# A nanobody against RcsC, replacement by replacement

The target is the sensor histidine kinase RcsC from Nitrosocosmicus, or possibly one domain of it. The site spans loops and adjoining helices, mixing hydrophobic and charged side chains.

Target sequence: MKLLAIDDNIDITRLVAEYCKREKIDCKEINDGEKGLFEIQKRHYDLILLDVAMPFYTGFDILRQLKKQGVRHKRIVILTGYNLKIEGIADYMDVGVREILKKPIGFDRFDMVVKSYLTNEKRPIHQEHK

Starting nanobody: QVKLEESGGGLVQAGRSLRLSCAASEHLSDFFQVGWFRQAPGKERESVAVIMKGRTSPSYADSVKGRFTISRDNAKKTLYLQMNSLKPEDTAVYYCAARNLEGGGFESWGQGTQVTVSS

This is the structural model for those sequences.
Amino acid sequence: MKLLAIDDNIDITRLVAEYCKREKIDCKEINDGEKGLFEIQKRHYDLILLDVAMPFYTGFDILRQLKKQGVRHKRIVILTGYNLKIEGIADYMDVGVREILKKPIGFDRFDMVVKSYLTNEKRPIHQEHK
Amino acid sequence: QVKLEESGGGLVQAGRSLRLSCAASEHLSDFFQVGWFRQAPGKERESVAVIMKGRTSPSYADSVKGRFTISRDNAKKTLYLQMNSLKPEDTAVYYCAARNLEGGGFESWGQGTQVTVSS
């Protein structure tokens, strides 16, 4: 199982990598949007965690380029702290955007989402207790 | 439709400094990103420096860190690039640009200003 985390915030990618180490998931951390695009093009990943609000080359730039190249059927979860309208990602569903998770996200919710995509199991309905 | 106009380019010896200016028709603080890009002959345009809305520190390309400083004067609607310790590989047309997050990338560009660094 391979997970790619693309986020210019090193603290975020480090937290994801620490989670992956505990769960015995292969994890690649990328802190630059253009390098993130090249990595998506170079290797297969079972899940991609993508922030959109990155300097220079954003997550939307990545999605736009993948769409232009005809890339389809990826598994991309957007994990971002910015207020993002669902209309802004509708054009990238074919590329493989599955959902948007707003930061901050609790560990239990993060664990459930990652495992649902990596284990090919249906994502459990979250019993919200806040 | 922000209009952007670069100035301050020229011919300069390696090791010297140059300051670029970008005059804007609108307040630059309204954009998700405003920044400087450059394009050398025969190469693709590359990022130099950017200020992102809501962040306190600019972002820089590795090739210019410690030598270049981006800054913004919101009252004057002006973006600056202070370029110190210039090298021949900094020779390029320099562009300022502005964008919003959900748009189609950097949608507003200036005409560019030539910087030539002689050895």
């Amino acid at each position: 199982m391979k997970l790619l985390a693309i986020d210019d915030n090193i603290d975020i990618t480090r937290l994801v990598a620490e989670y992956c180490k505990r769960e015995k998931i292969d994890c690649k951390e990328i802190n630059d949007g253009e390098k993130g695009l090249f990595e998506i093009q170079k290797r297969h990943y079972d899940l991609i965690l993508l922030d959109v609000a990155m300097p220079f080359y954003t997550g939307f730039d990545i999605l736009r380029q993948l769409k232009k190249q005809g890339v389809r059927h990826k598994r991309i979860v957007i994990l971002t702290g910015y207020n993002l309208k669902i209309e802004g990602i509708a054009d990238y569903m074919d590329v493989g955007v599955r959902e948007i998770l707003k930061k901050p996200i609790g560990f239990d919710r993060f664990d459930m989402v990652v495992k649902s995509y990596l284990t090919n199991e249906k994502r459990p309905i979250h019993q919200e207790h806040k | 439709q922000v209009k952007l106009e670069e100035s301050g380019g020229g011919l300069v010896q390696a090791g010297r400094s140059l300051r670029l200016s970008c005059a804007a028709s609108e307040h630059l603080s309204d954009f998700f990103q405003v920044g400087w890009f450059r394009q050398a002959p025969g190469k693709e345009r590359e990022s130099v420096a950017v200020i992102m809305k809501g962040r306190t520190s600019p972002s820089y390309a590795d090739s210019v860190k410690g030598r270049f400083t981006i800054s913004r004067d919101n009252a004057k609607k002006t973006l600056y690039l202070q370029m110190n310790s210039l090298k021949p590989e900094d020779t390029a047309v320099y562009y300022c640009a502005a964008r919003n997050l959900e748009g189609g990338g950097f949608e507003s560009w200036g005409q560019g200003t030539q910087v030539t660094v002689s050895s």

Numbering is sequential along each chain, without an antibody scheme. Every structure and binding outcome here comes from prediction, with nothing measured.

## Q33N

The binder's Gln33, in CDR1, hydrogen-bonds to the backbone of target Met54 and Phe56 and rests against Pro55. With Q33N, predicted affinity declines from the starting design. Asn33 bonds to the Pro55 backbone instead, probably because the shorter amide cannot reach the original partners.

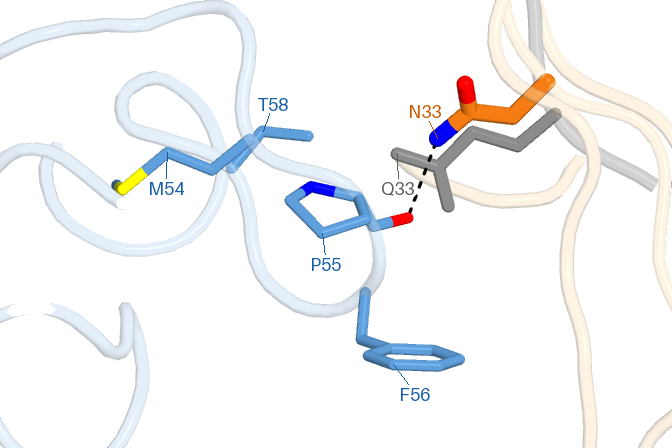
Q33N beside Met54, Pro55, Phe56 and Thr58, with the old side chain gray, the new one orange and target residues blue. The close-ups each come from a single predicted structure, whose polar contacts are dashed; a bond that most other predictions lack is treated as absent in the text.

## M52F, R55K and E102D

In CDR2, Met52 lies against target Met54 and Pro55, while Arg55 forms a salt bridge with Asp8 and bonds to the Ala53 backbone. CDR3's Glu102 touches target Phe60 and Leu84. With these replacements, predicted affinity falls sharply. No reliable pose emerges; a rigid ring at 52 might crowd the loop, but the effects cannot be separated.

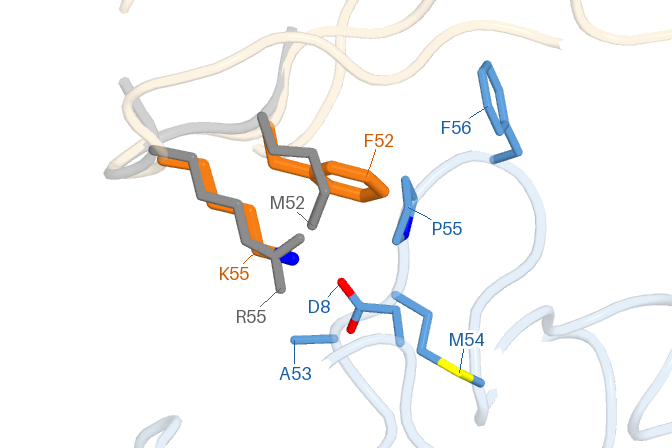
M52F and R55K laid onto the earlier pose, near Asp8, Met54 and Pro55.

## V50T, K53L and L101V

The binder's Val50 contacts target Pro55 and Phe56, Lys53 grazes Tyr82, and Leu101 sits among Val52, Thr58, Phe60 and Tyr82. This variant is expected to fall far short of the running best. Its placement is uncertain, though added polarity at 50 and lost bulk at 101 could both weaken hydrophobic packing.

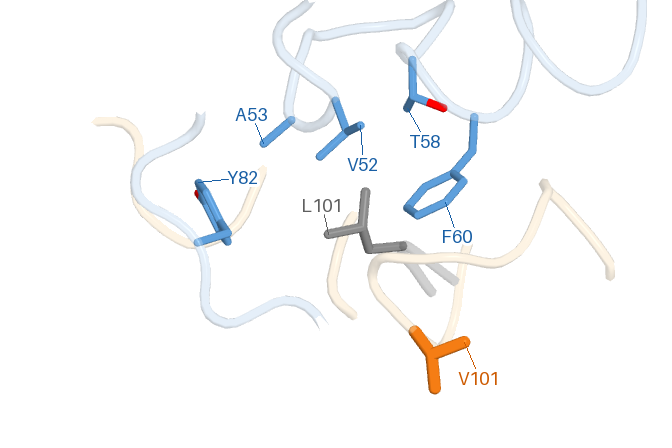
L101V laid onto the earlier pose, among Val52, Thr58, Phe60 and Tyr82.

## R55L

Here only the binder's Arg55, partner of target Asp8 and the Ala53 backbone, changes. Predicted binding moves steeply downward, and the complex has no dependable model. Leucine offers neither charge nor a side-chain donor, so those polar contacts probably help anchor CDR2.

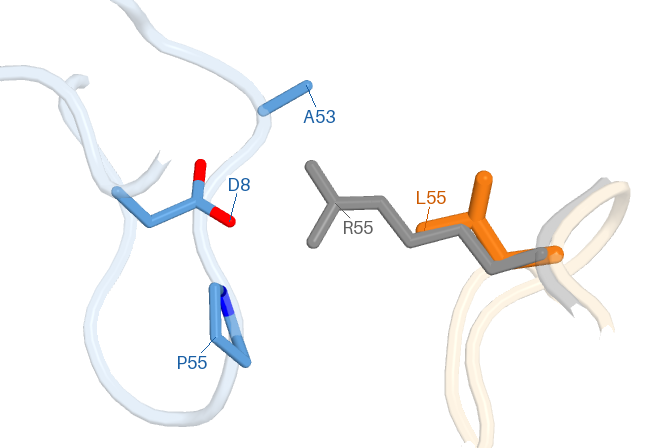
R55L laid onto the earlier pose, near Asp8, Ala53 and Pro55.

## F32L, Q33N, L101R and G104F

The binder's Phe32 touches target Ala53 and Tyr82, Gln33 bonds to the target backbone, Leu101 occupies its hydrophobic patch, and Gly104 brushes Arg64. With these replacements in place, modelled binding is much weaker, without a trustworthy pose. Q33N is already unfavorable alone, and burying a charge at 101 may add to the cost.

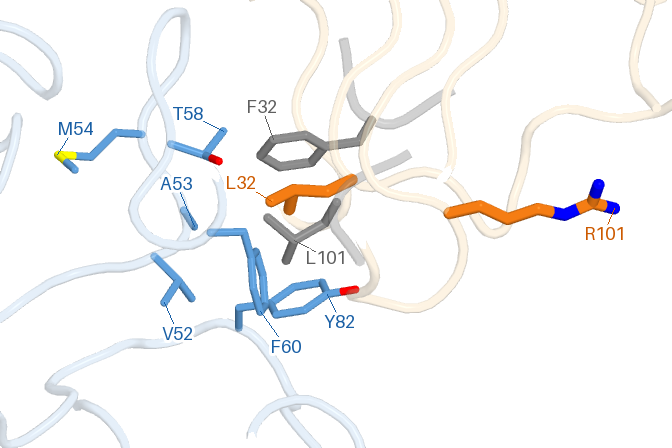
F32L and L101R near Ala53, Phe60 and Tyr82.

## F32M

The binder's Phe32, against target Ala53 and Tyr82, now changes alone. Predicted affinity after F32M stands above that of the running best, so it is carried forward.

Met32 keeps both contacts and reaches Phe60. In CDR3, the backbones of Gly103 and Gly104 bond to target Gly88 and Asp91 respectively, and Glu107 pairs with Arg64. Meanwhile, binder Gln33 loses its bond to Met54, and Leu101 leaves Val52 and Tyr82. Methionine's flexibility may let CDR3 settle differently.

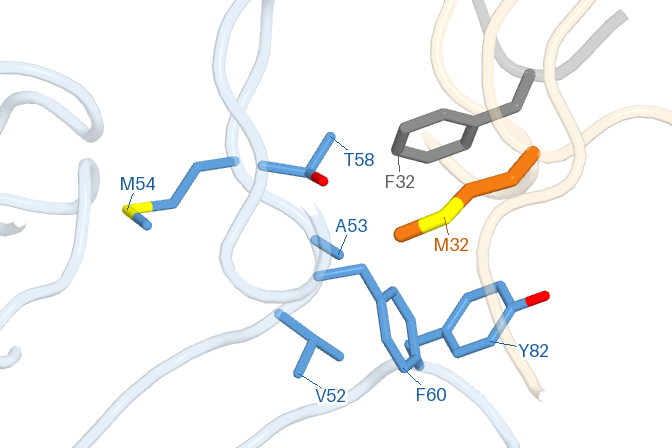
F32M near Ala53, Phe60 and Tyr82.

## S59F

The binder's Ser59, in CDR2, lies against target Pro55 and Phe56. The prediction for S59F shows no real departure from the running best, and it is not kept. Phe59 touches the same residues, while target Thr58 trades binder Leu101 for Met32. The ring seems to fit without adding much.

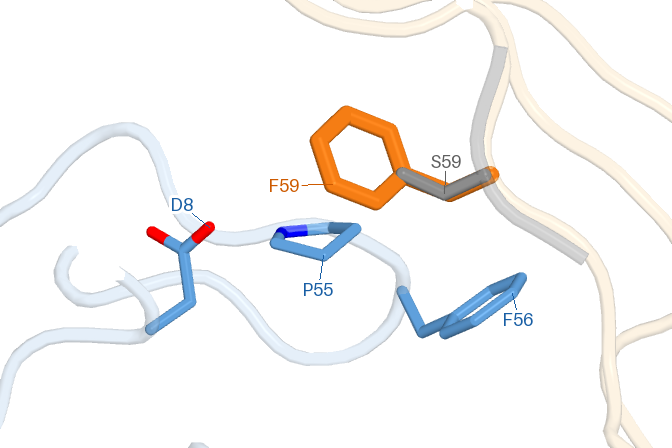
S59F near Asp8, Pro55 and Phe56.

## E102R

The binder's Glu102 now contacts target Phe60, Leu84 and Gly88 and hydrogen-bonds to Tyr82. With E102R introduced, computed affinity falls. Arg102 finds no stable partner, and CDR3 loses its bonds to Gly88 and Asp91. Despite new contacts elsewhere, including Asn100 to target Tyr82, the loop seems less well seated without glutamate.

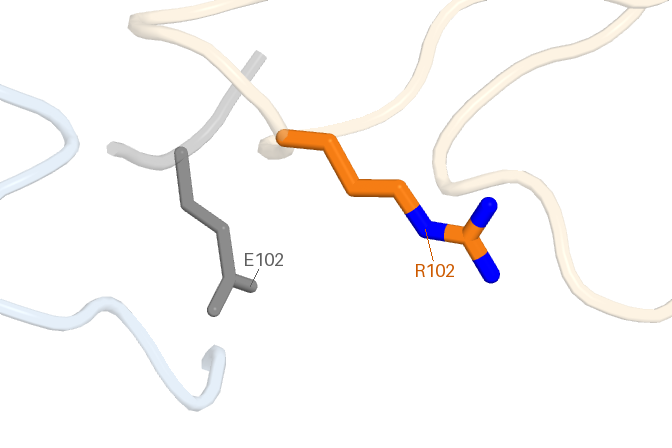
E102R with the old binder laid onto the new pose, and no target residue close enough to draw.

## R55K, E102D and E107T

The binder's Arg55 pairs with target Asp8, Glu102 bonds to Tyr82, and Glu107 pairs with Arg64. This variant is expected to bind less well than the running best. Lys55 preserves arginine's contacts, but Asp102 and Thr107 disengage, and the bonds to Gly88 and Asp91 disappear. The cost therefore probably lies in CDR3, where both replacements shorten the reach and one removes a charge.

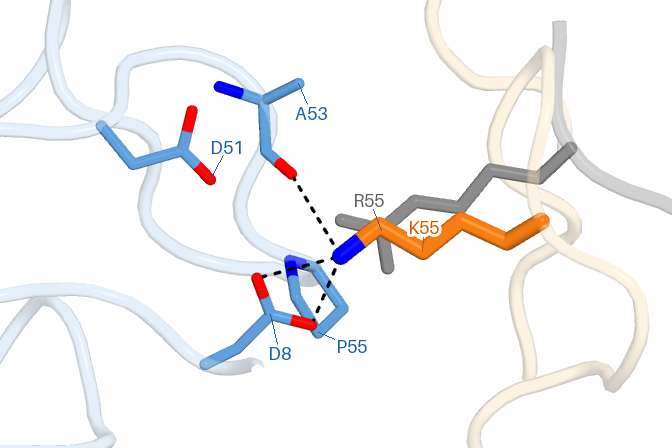
R55K near Asp8, Ala53 and Pro55.

## Q33W, M52L and R99S

The binder's Gln33 now only skims the target loop around Pro55, while Met52 lies along Ala53, Met54 and Pro55. CDR3's Arg99 bonds to the Phe56 backbone and pairs with Asp61, close to the like-charged Arg64. Predicted binding drops steeply, leaving no credible pose. Serine cannot make that salt bridge, and tryptophan may crowd the loop, but neither is tested alone.

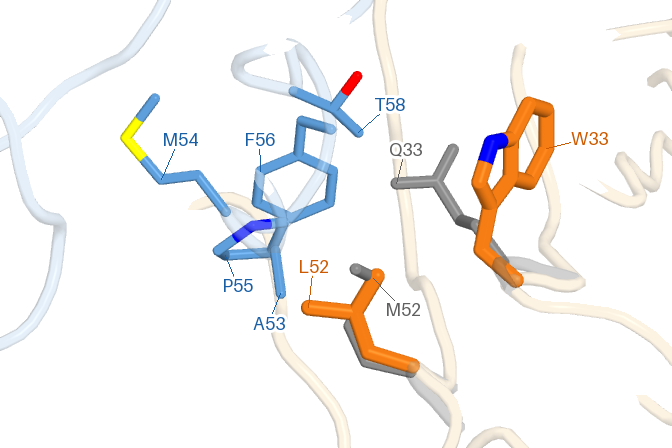
M52L and Q33W laid onto the earlier pose, near Met54, Pro55 and Phe56.

## K53R, S59F, G104S and G105F

The binder's Lys53 has no lasting contact, Ser59 touches target Pro55 and Phe56, Gly104 bonds to Asp91, and Gly105 grazes Tyr92. With these replacements, predicted binding is stronger, and the variant becomes the running best.

The pose shifts. Phe105 meets target Phe60, Phe59 keeps serine's partners, and Arg53 and Ser104 make only glancing contacts. Gln33 regains target Met54 and Leu101 regains Val52 and Tyr82, though the bonds to Gly88 and Asp91 go. The new aromatic pairing is a plausible contributor, but no variant isolates it.

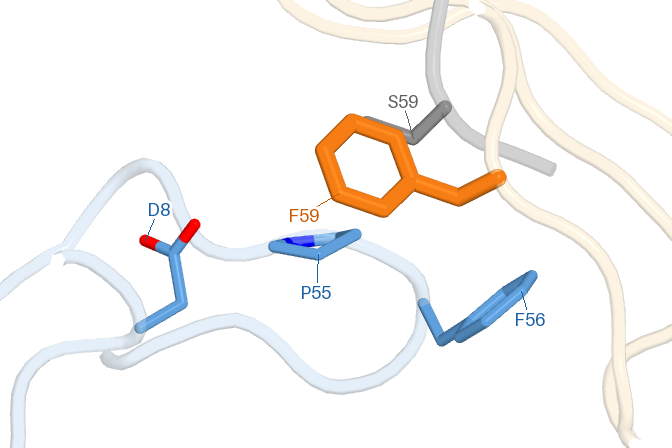
S59F, one replacement in this variant, near Pro55 and Phe56.

## R55I, F59L, L101E and F105M

The binder's Arg55 pairs with target Asp8, Phe59 covers Pro55 and Phe56, Leu101 contacts Val52, Phe60, Tyr82 and Leu84, and Phe105 meets Phe60. Predicted affinity stands far below that of the running best, with no settled pose. Losing the charge at 55 echoes R55L, and glutamate probably suits the hydrophobic patch poorly.

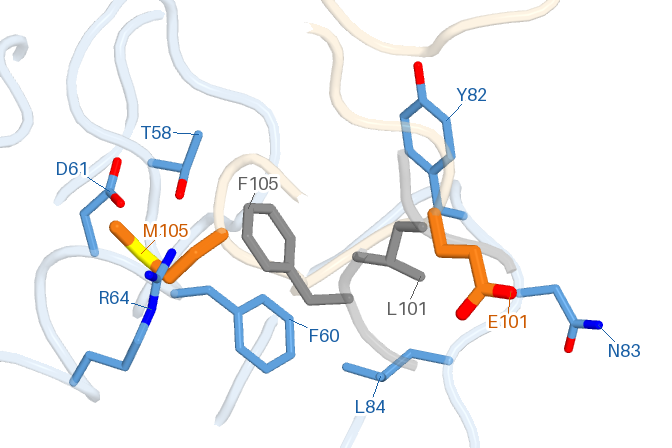
L101E and F105M laid onto the earlier pose, near Phe60, Tyr82 and Leu84.

## F59K, R99K, F105Y and E107D

The binder's Phe59 and Phe105 lie against target Phe56 and Phe60 respectively, while Arg99 pairs with Asp61 and Glu107 with Arg64. Modelled affinity declines from the running best. Yet the new residues retain these partners, and Tyr105 adds hydrogen bonds to Asp61 and Arg64. Binder Met52 loses Ala53, but the contacts do not clearly explain the decline.

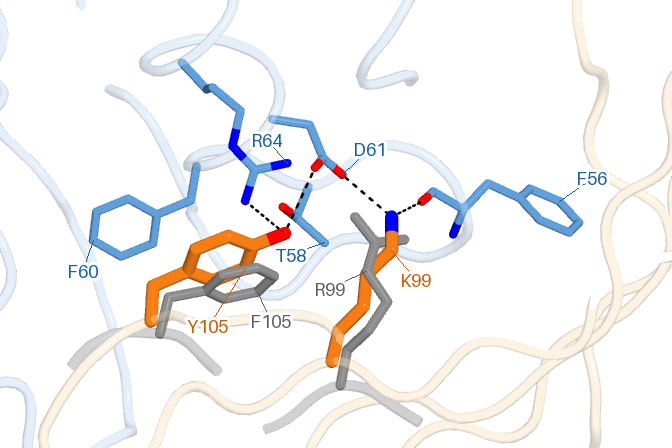
F105Y and R99K near Phe56, Phe60, Asp61 and Arg64.

## R53K, L101I and F105Y

The binder's Arg53 brushes target Tyr82, Leu101 fills the patch beside it, and Phe105 contacts Phe60. With these replacements, predicted affinity rises, and all are carried forward.

The restored Lys53 remains peripheral. Ile101 keeps Val52, Tyr82 and Leu84 but leaves Phe60, which Tyr105 still covers, and binder Arg99 gains Thr58. Isoleucine's branching may fit better, although such small contact changes cannot assign the credit.

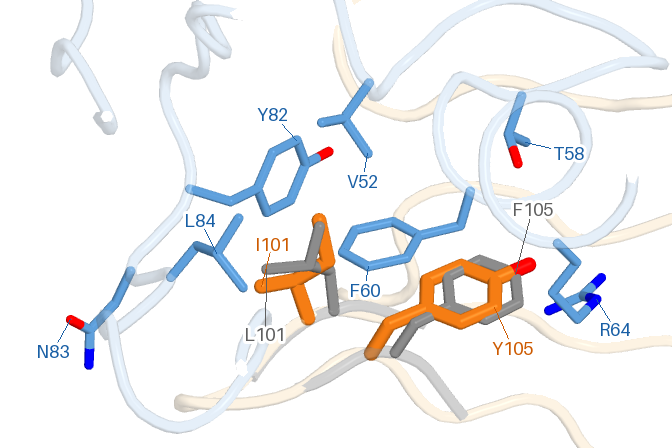
L101I and F105Y near Val52, Phe60, Tyr82 and Leu84.

## V50M, N100Y, I101W and G103W

The binder's Val50 touches target Pro55 and Phe56, Asn100 skims Tyr82, and Ile101 contacts Val52, Tyr82 and Leu84. Gly103 bonds backbone to backbone with Asn83 and Lys85. The variant is expected to bind far more weakly than the running best. No convincing pose forms, perhaps because the added bulk keeps CDR3 from approaching closely.

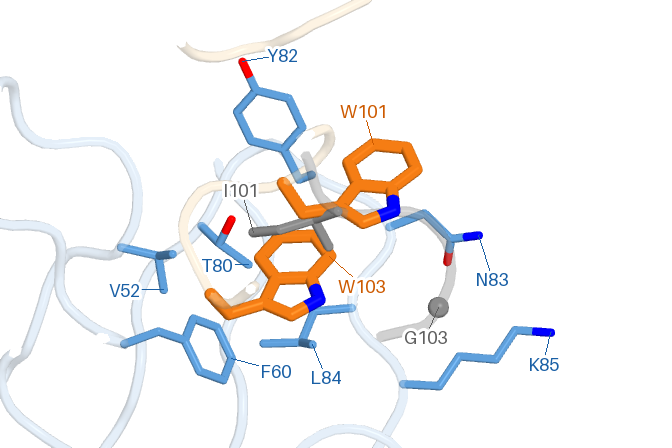
G103W and I101W laid onto the earlier pose, near Tyr82, Asn83, Leu84 and Lys85.

## M52E, R99H, G103P and S104G

The binder's Met52 lines the target loop at Met54, Arg99 pairs with Asp61, Gly103 bonds to Asn83 and Lys85, and Ser104 grazes Leu84 and Gly88. Predicted binding turns sharply downward, and the pose is unresolved. Glutamate charges a hydrophobic contact, histidine is short and mostly neutral, and proline lacks a backbone NH; any could contribute.

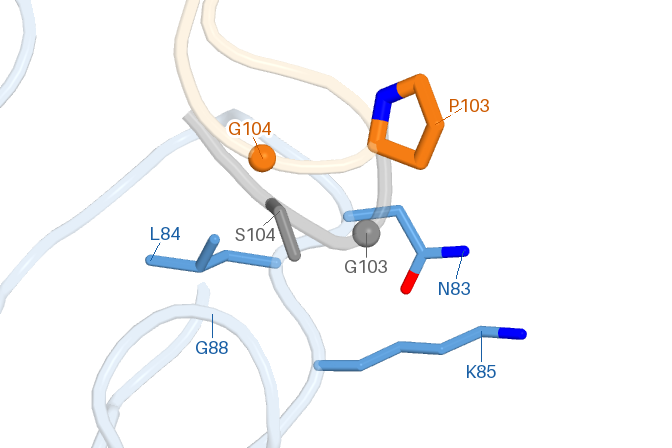
G103P and S104G near Asn83, Leu84, Lys85 and Gly88.

## What the target wants

The best design carries F32M, S59F, L101I, G104S and G105Y. It has a confidently modelled interface and is predicted to bind far better than the start.

Final nanobody: QVKLEESGGGLVQAGRSLRLSCAASEHLSDFMQVGWFRQAPGKERESVAVIMKGRTSPFYADSVKGRFTISRDNAKKTLYLQMNSLKPEDTAVYYCAARNIEGSYFESWGQGTQVTVSS

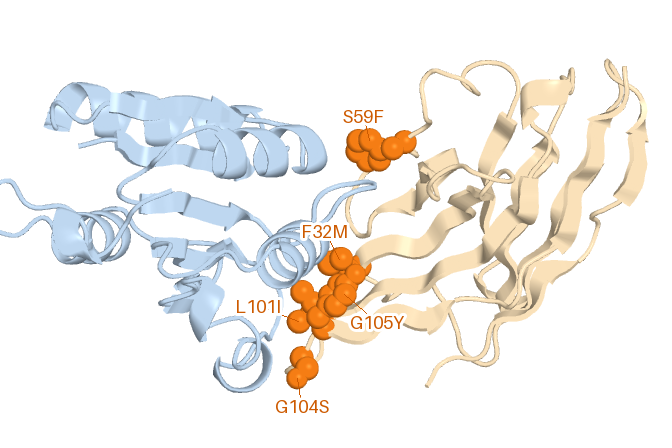
The final complex, with the target pale blue, the binder pale orange and side chains that differ from the start as orange spheres.

The predictions favor hydrophobic cover for the target's Ala53 to Phe56 loop, supplied by binder Val50, Met52 and Phe59 beside framework Ser47, with Gln33 reaching the backbone. Nearby, they favor flexible Met32 against target Ala53 and Tyr82, aliphatic Ile101 against Val52, Tyr82 and Leu84, and an aromatic at 105 against Phe60.

Charge complements this packing: binder Arg55 for target Asp8, Arg99 for Asp61, and Glu107 for Arg64. Glycine at 103 appears to suit the close backbone pairing with target Asn83 and Lys85.

The clearest things to avoid are a hydrophobic residue at 55, a shorter amide at 33 and charge reversal at 102. Charge or great bulk at 101, and replacements at 50, 52, 99 or 103, also look unfavorable in the predictions, though only in combination with other changes.